Fitting an antibody to a Tox-MPTase4 domain

A lysine, long and positively charged, sits in the loop near the C-terminus of our target, a Tox-MPTase4 domain-containing protein from Flavobacteriales. That loop and nearby helices form the site for an antibody Fv. All structures and outcomes here are computed, and none has been measured.

Target sequence: MDQFKSFGELILFMKTSKTPKVGMFHAGTQQMILNKNCTEIVAFHELCHLKHFEEVGEIAYQGFSRLDKEMYVWKQILSNRGKWTKAELKDSLDYINRIRTEEYGLKPLIIK

Starting binder: VH: EVKLVESGGGLVQPGGSLRLSCATSGFTFSKALMAWVRQPPGKALEWLAFINTKKYGYTTDYSASVKGRFTISRDNSQSILYLQMNTLRAEDSATYYCARITTSNGTLDYWGQGTLVTVSA VL: QVLMTQTPLSLPVSLGDQASISCRSSQSYDPLLIIFYVEWYLQKPGQSPKLLIYKTSDRASGVPDRFSGSGSGTDFTLKISRVEAEDLGVYYCFQDLELPRTFGGGTKLEIK

Predicted structure:
Amino acid sequence: MDQFKSFGELILFMKTSKTPKVGMFHAGTQQMILNKNCTEIVAFHELCHLKHFEEVGEIAYQGFSRLDKEMYVWKQILSNRGKWTKAELKDSLDYINRIRTEEYGLKPLIIK
Amino acid sequence: EVKLVESGGGLVQPGGSLRLSCATSGFTFSKALMAWVRQPPGKALEWLAFINTKKYGYTTDYSASVKGRFTISRDNSQSILYLQMNTLRAEDSATYYCARITTSNGTLDYWGQGTLVTVSA
Amino acid sequence: QVLMTQTPLSLPVSLGDQASISCRSSQSYDPLLIIFYVEWYLQKPGQSPKLLIYKTSDRASGVPDRFSGSGSGTDFTLKISRVEAEDLGVYYCFQDLELPRTFGGGTKLEIK
């Protein structure tokens, strides 16, 4: 079974005008770190960060808050919800709701 | 009794700066989420800024209209909330309110009386 | 940002009338998937705003039961069953589902 390695061993399909990039956060180092046992949804999460970075460019991306960046990913996960189990969606929801409520004083998202 | 009292408003020229203060009492300020909201004369309320507590690293958030020009901050020892306003423009003319965000339901449960800022040449 | 559109902008009434105020959100989520809540604030003449309704339909402490909120998805309504003089002022809907938090444009409830 193919497994992703953390730090420096994973280069997924990445296109920019200059260098290959992966969608995890460290935009300053342009590195993606994955646990070698990571699930598909974990890899998708980091690839969504790369997608966001490539769509808006480095300057705009660095101007976004942590919440902005994580909400972009959450919207991608939700728009692809048919791919994920209920447990995976709940874990992703719990993650974004911790950031929303604890760091930003927002109400939690509630899925019907 | 919860009280919020804004001060520091006044007349200022475009490009100028002001610092607004919100003196608070009647609650544990250091554990409260705080916000600034403004209202231009005769116009709608506009959310401006949010600041969290020390426990969460004093995270802040700003509306696009003021990001980069205004800074929300707090002095927990004096129970005072601040809004530093730089590079003021005519459209910043408004009454400025401070408000508390209750953690139980996330609402703006207490507001100050407001302080007027007028930006004109 | 989420645009909150209130109608009407001005609502002239006689004392004792029923009043109805509308608020629509421009939210980016599918309203069938995410529960969207609004708050309602009343600003009486010469006063600071005060909370009336939260979680779309819950009355804040001390708010008379002639005030009722309803709605779901993107469409929300505040109703006043019998308008009293103390109800006059400007009503604002408010969302904090997404940053930045936004108020509606306001509805002025005034005597004919």

The binder's heavy and light chain residues carry the prefixes H: and L:, while target residues, such as that lysine, K107, carry none. Numbering runs sequentially along each chain, not by an antibody scheme. Each mutant is made from and compared with the incumbent, the best design so far.

1. Problem: Change T to S at position H:59 and E to S at L:39. The threonine hydrogen-bonds to the backbone of E103, and the glutamate forms a salt bridge with K107. Is this mutant predicted to bind better or worse than the starting design? Solution: Far worse, so the starting design stays. No reliable pose emerges. Serine cannot replace the charge facing K107, a plausible cause, though the lost threonine methyl may also matter.

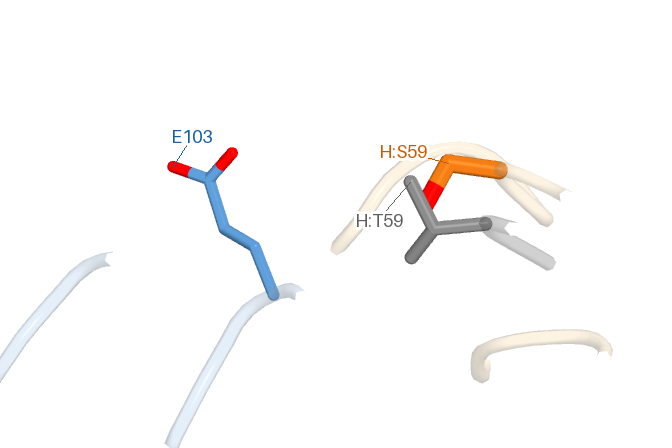
T to S at H:59 beside E103, with the old side chain gray, the new one orange and target residues blue. Here and below, any dashes link polar atoms that lie close in one sampled model; the discussion ignores those that don't recur across predictions.

2. Problem: Change N to D at H:105 and D to N at L:96. The asparagine grazes K107, while the aspartate packs and forms a salt bridge with it. Is the mutant expected to bind less well? Solution: No, it is predicted to bind better and becomes the incumbent. H:D105 makes a backbone hydrogen bond to K107. L:N96 packs against L106 and K107 and hydrogen-bonds to the backbones of G105 and K107. Unlike aspartate, asparagine has a side chain that donates hydrogen bonds, which may suit this loop, but the credit is shared.

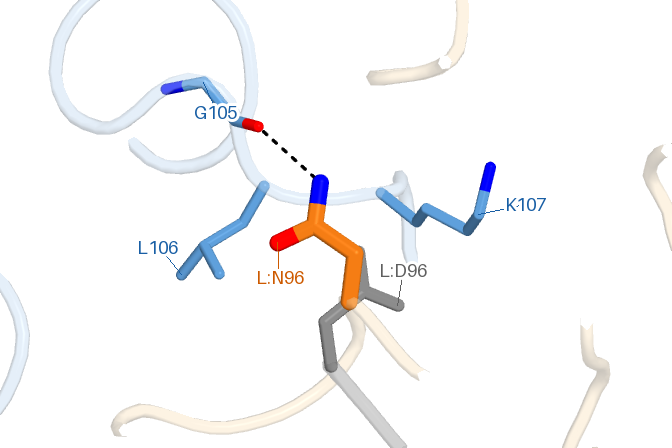
D to N at L:96, with G105, L106 and K107.

3. Problem: Change T to S at H:107 and L to G at L:33. The threonine just brushes the target's K107. The leucine packs against R81 and K112 and shares a backbone hydrogen bond with K112. How do you rate the pair? Solution: Most likely beneficial to predicted binding, and both are carried forward. H:S107 hydrogen-bonds to K107, and L:G33 loses the packing but keeps the backbone bond. The main chain seems to be what counts at L:33.

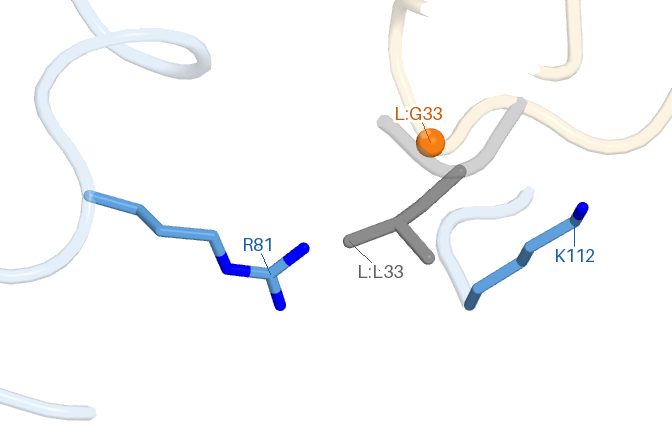
L to G at L:33, with R81 and K112.

4. Problem: Change T to F at H:103, G to R at H:106 and E to K at L:98. The old residues lightly touch T101, the stretch from G105 to K107, and L106, respectively. Would modelled binding get stronger? Solution: No, it would weaken greatly, and the incumbent stands. The mutant has no trustworthy pose. Added bulk and positive charge near K107 could both be responsible.

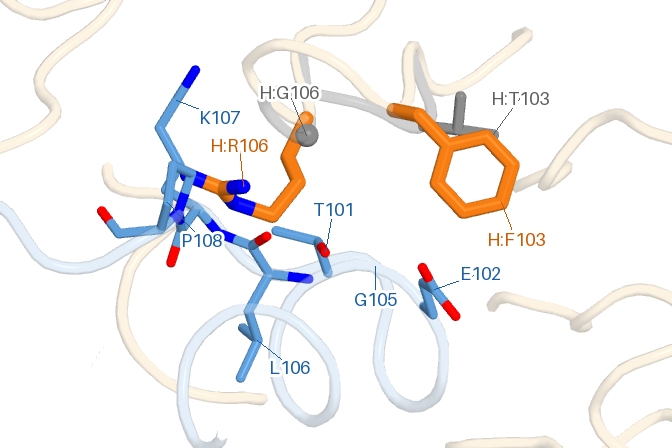
G to R at H:106 and T to F at H:103, overlaid on the incumbent's pose, with T101, E102 and G105 to P108.

5. Problem: Change L to M at L:99 and R to E at L:101. Both old residues pack against L106, and the arginine also hydrogen-bonds to the backbone of Y104. Is predicted binding tightened or loosened? Solution: Greatly loosened, by the look of it, and the pair is dropped. The complex cannot be placed with confidence. Glutamate cannot donate arginine's hydrogen bond, making it the likelier culprit, although methionine is not tested alone.

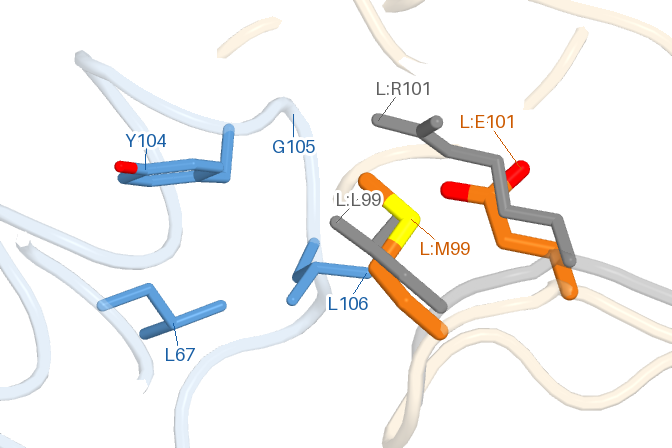
L to M at L:99 and R to E at L:101, with L67, Y104, G105 and L106.

6. Problem: Change N to Y at H:52, S to Y at H:107 and I to G at L:34. The asparagine hydrogen-bonds to the backbones of E102 and E103, the serine bonds to K107, and the isoleucine packs against L78 and L109. What happens to the modelled bound state? Solution: It is strongly destabilised, so nothing is kept. H:Y52 packs against E103 and Y104 but retains only the E103 bond. H:Y107 and L:G34 make only glancing contacts, and L:D30 loses its salt bridge with K112. These losses apparently outweigh the new packing.

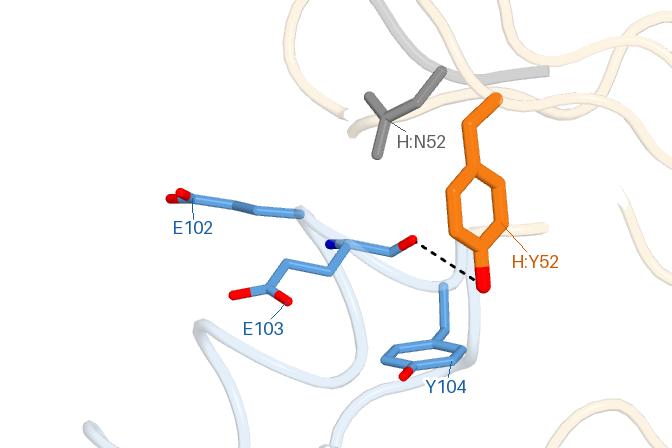
N to Y at H:52, with E102, E103 and Y104.

7. Problem: Change I to Y at L:34 and L to Q at L:97. The isoleucine rests on L78 and L109, while the leucine packs against K107 and makes a backbone hydrogen bond to R100. Better or worse than the incumbent? Solution: Predicted binding is far worse, and the incumbent remains. L:Y34 adds a hydrogen bond to W74 and packing on I111. However, L:Q97 keeps only the R100 bond, and the bonds from H:S107 to K107 and L:Y37 to P108 disappear. Local gains may come at the cost of the fit along the loop.

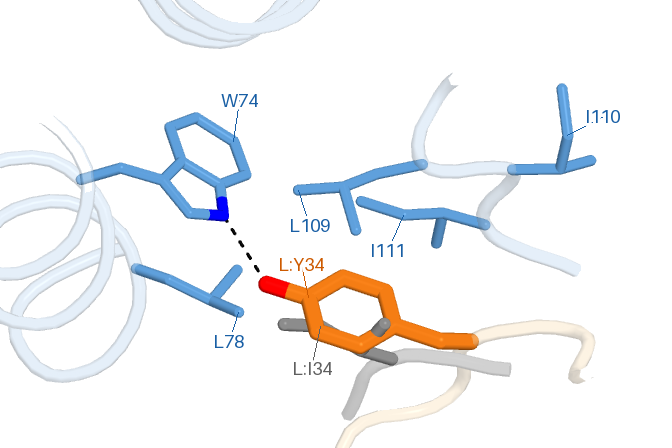
I to Y at L:34, with W74, L78, L109, I110 and I111.

8. Problem: Change L to T at H:33 and L to E at L:32. The first leucine skims T101, E102 and G105, and the second skims K75 and L78. Does this mutant bind less well in the model? Solution: No, about as well, so the incumbent is retained. H:T33 has no lasting target contact, and L:E32 still grazes L78. Neither leucine seems to contribute much.

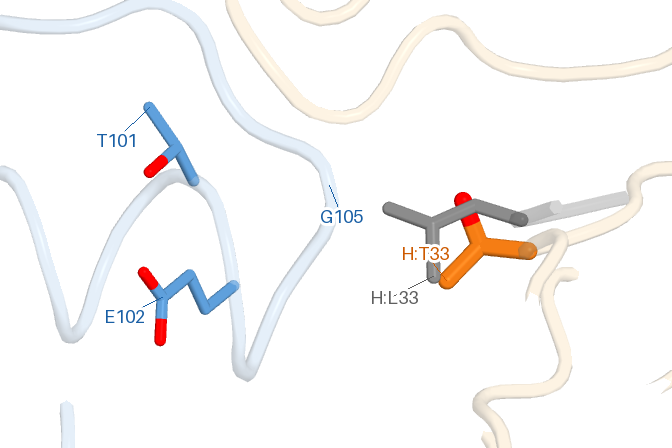
L to T at H:33, with T101, E102 and G105.

9. Problem: Change F to Y at H:50, Y to L at H:56 and L to M at L:32. The phenylalanine packs against Y104 and G105. The tyrosine lies against E102 and E103 and hydrogen-bonds to E102, while the leucine is at the fringe of K75 and L78. How do you rate these substitutions? Solution: Most likely very harmful to predicted binding, and they are discarded. No dependable pose is found. Removing the ring and hydroxyl at H:56 is one candidate cause, and crowding by the new hydroxyl at H:50 is another.

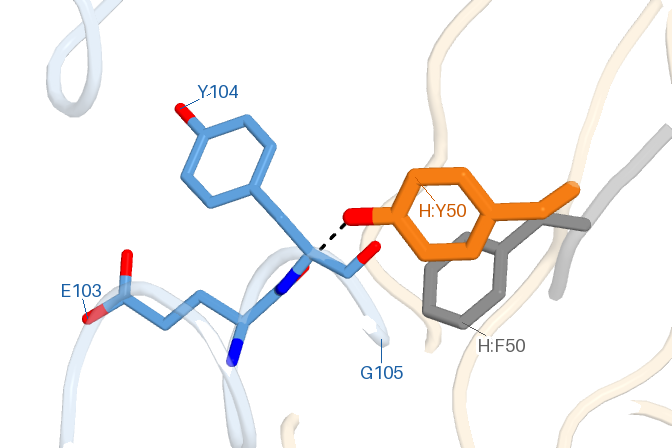
F to Y at H:50, with E103, Y104 and G105.

10. Problem: Change N to S at H:52, G to D at H:57 and V to P at L:38. Only the asparagine has steady target contacts, its hydrogen bonds to the backbones of E102 and E103. Would predicted binding get stronger? Solution: Yes, and this mutant becomes the incumbent. H:S52 merely brushes E103, the other two still make no lasting contact, and the bonds from H:S107 and L:Y37 are lost. Yet H:F50 and H:T59 now pack against E103, and H:T59 gains a hydrogen bond to it. A smaller residue at H:52 may let its neighbours settle closer, which would also fit the poor showing of the tyrosine mutant.

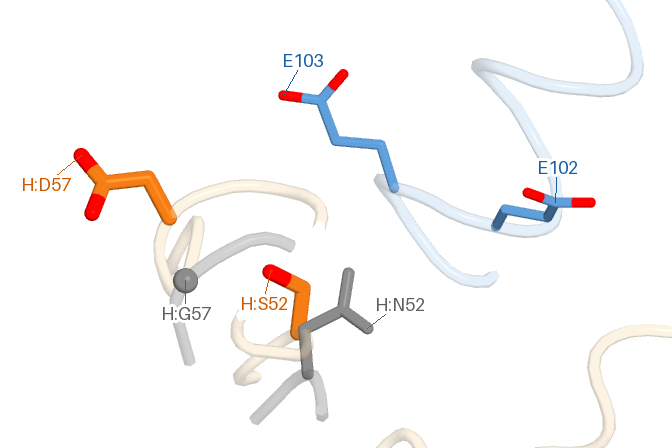
N to S at H:52 and G to D at H:57, with E102 and E103.

11. Problem: Change I to V at L:35 and N to L at L:96. The isoleucine pairs its backbone with I110 and packs against I110 and K112. The asparagine bonds to the backbones of G105 and K107 and packs against L106. Is modelled binding tightened or loosened? Solution: Loosened, it appears, so the incumbent holds. L:V35 preserves the old contacts. L:L96 keeps the K107 backbone bond and packs there instead of on L106, but loses the G105 bond. The missing amide is the likeliest explanation.

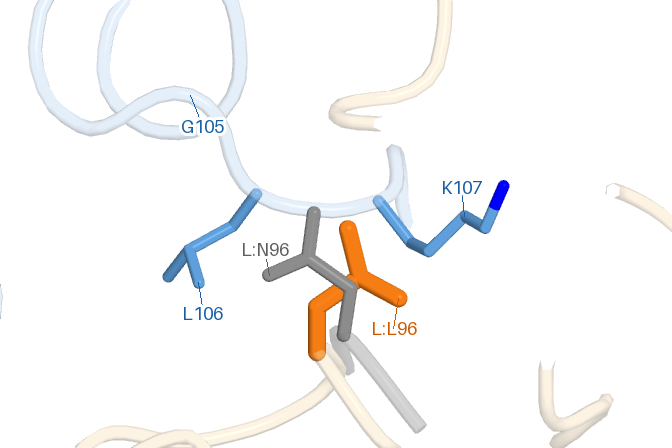
N to L at L:96, with G105, L106 and K107.

12. Problem: Change L to F at L:32 and N to K at L:96. The leucine only grazes L78, while the asparagine lies along G105, L106 and K107. How is the predicted bound state affected? Solution: It is severely destabilised, and neither substitution is kept. No credible pose remains. A long, positive side chain beside K107 is probably a poor substitute for a compact amide, though the phenylalanine may contribute.

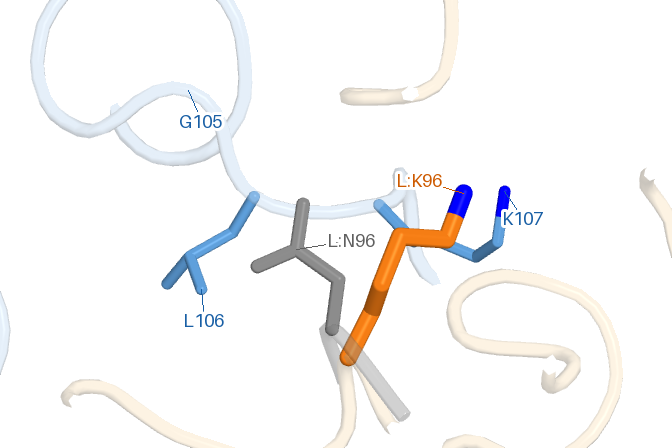
N to K at L:96, overlaid on the incumbent's pose, with G105, L106 and K107.

13. Problem: Change T to D at H:102 and P back to V at L:38. Neither old residue contacts the target steadily. Is predicted binding better or worse? Solution: About the same, leaving the incumbent in place. The new residues also make no steady contact. L:Y37 regains its bond to the P108 backbone, while L:Y54 loses one to K107. The proline therefore looks inessential to the earlier gain.

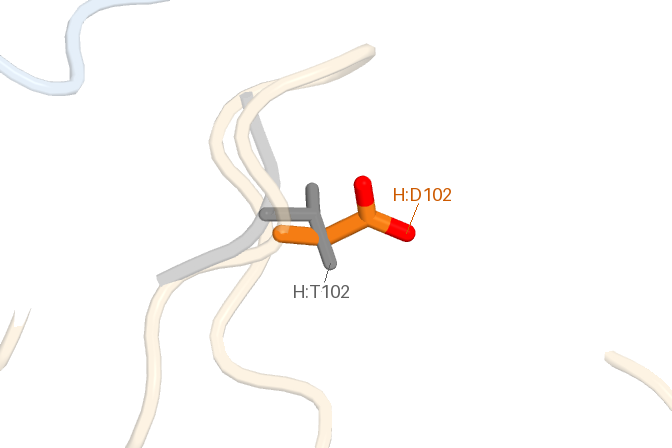
T to D at H:102, with no target residue near enough to draw.

14. Problem: Change F to Q at H:50, K to H at H:55 and K to L at L:55. The phenylalanine packs against E103, Y104 and G105. H:K55 forms a salt bridge with E102, and L:K55 has no lasting contact. Is the mutant expected to bind less well? Solution: No, about equally well, and the incumbent stays. H:Q50 hydrogen-bonds to the backbone of Y104, H:H55 loses the salt bridge, and L:L55 brushes K107. The bonds from H:D105 to K107 and L:N96 to G105 go, but H:L33 and H:D61 now pack against Y104. Gains and losses seem to cancel.

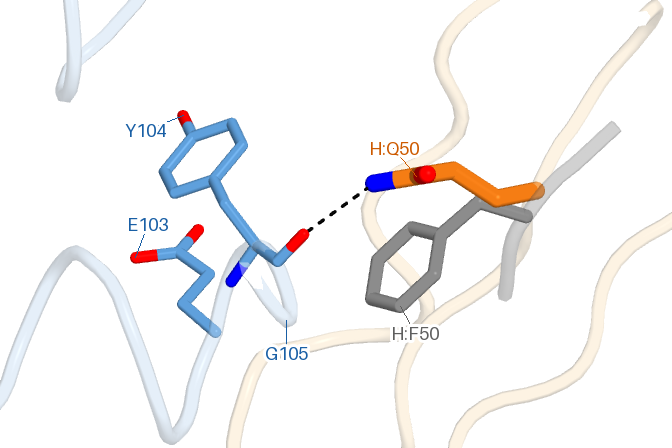
F to Q at H:50, with E103, Y104 and G105.

The best design overall is mutant 10, which combines its own substitutions with those of mutants 2 and 3. It is predicted to bind far better than the starting design, with a confidently modelled interface.

Final binder: VH: EVKLVESGGGLVQPGGSLRLSCATSGFTFSKALMAWVRQPPGKALEWLAFISTKKYDYTTDYSASVKGRFTISRDNSQSILYLQMNTLRAEDSATYYCARITTSDGSLDYWGQGTLVTVSA VL: QVLMTQTPLSLPVSLGDQASISCRSSQSYDPLGIIFYPEWYLQKPGQSPKLLIYKTSDRASGVPDRFSGSGSGTDFTLKISRVEAEDLGVYYCFQNLELPRTFGGGTKLEIK

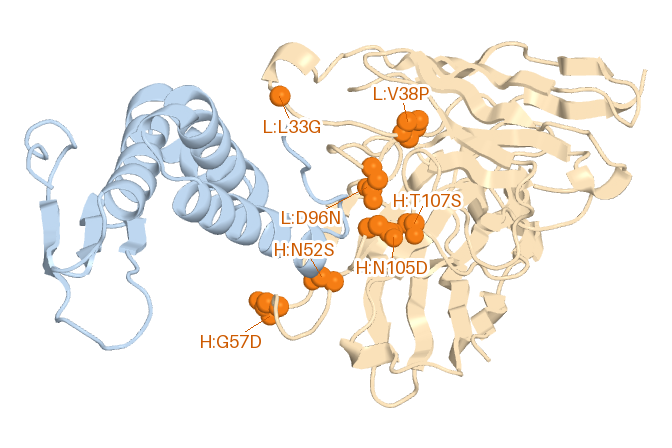
The final complex, with the target pale blue, the binder pale orange and side chains that differ from the start as orange spheres.

The predictions favor a binder that follows the target from R100 to K112, often bonding to its backbone. Around K107, they favor an acidic partner at L:39, an aspartate at H:105 and a compact amide at L:96. Arginine at L:101 donates a hydrogen bond to the Y104 backbone, and leucine at L:99 covers L67 and L106. Leucine at L:97 bonds to R100 through its main chain. Toward the C-terminus, L:G33 and L:I35 pair with the target backbone, aliphatic L:I34 packs against L109, and L:D30 meets the charge of K112.

Facing E102 to G105, the favored arrangement has tyrosine at H:56, threonine at H:59 and a small residue at H:52. H:F50 and H:K55 also contribute contacts, but appear replaceable given compensation elsewhere.

Since every mutant combines substitutions, these preferences are inferences. The predictions argue against adding bulk or positive charge beside K107, removing the charged partners at L:39 and L:101, and putting either glycine or tyrosine at L:34.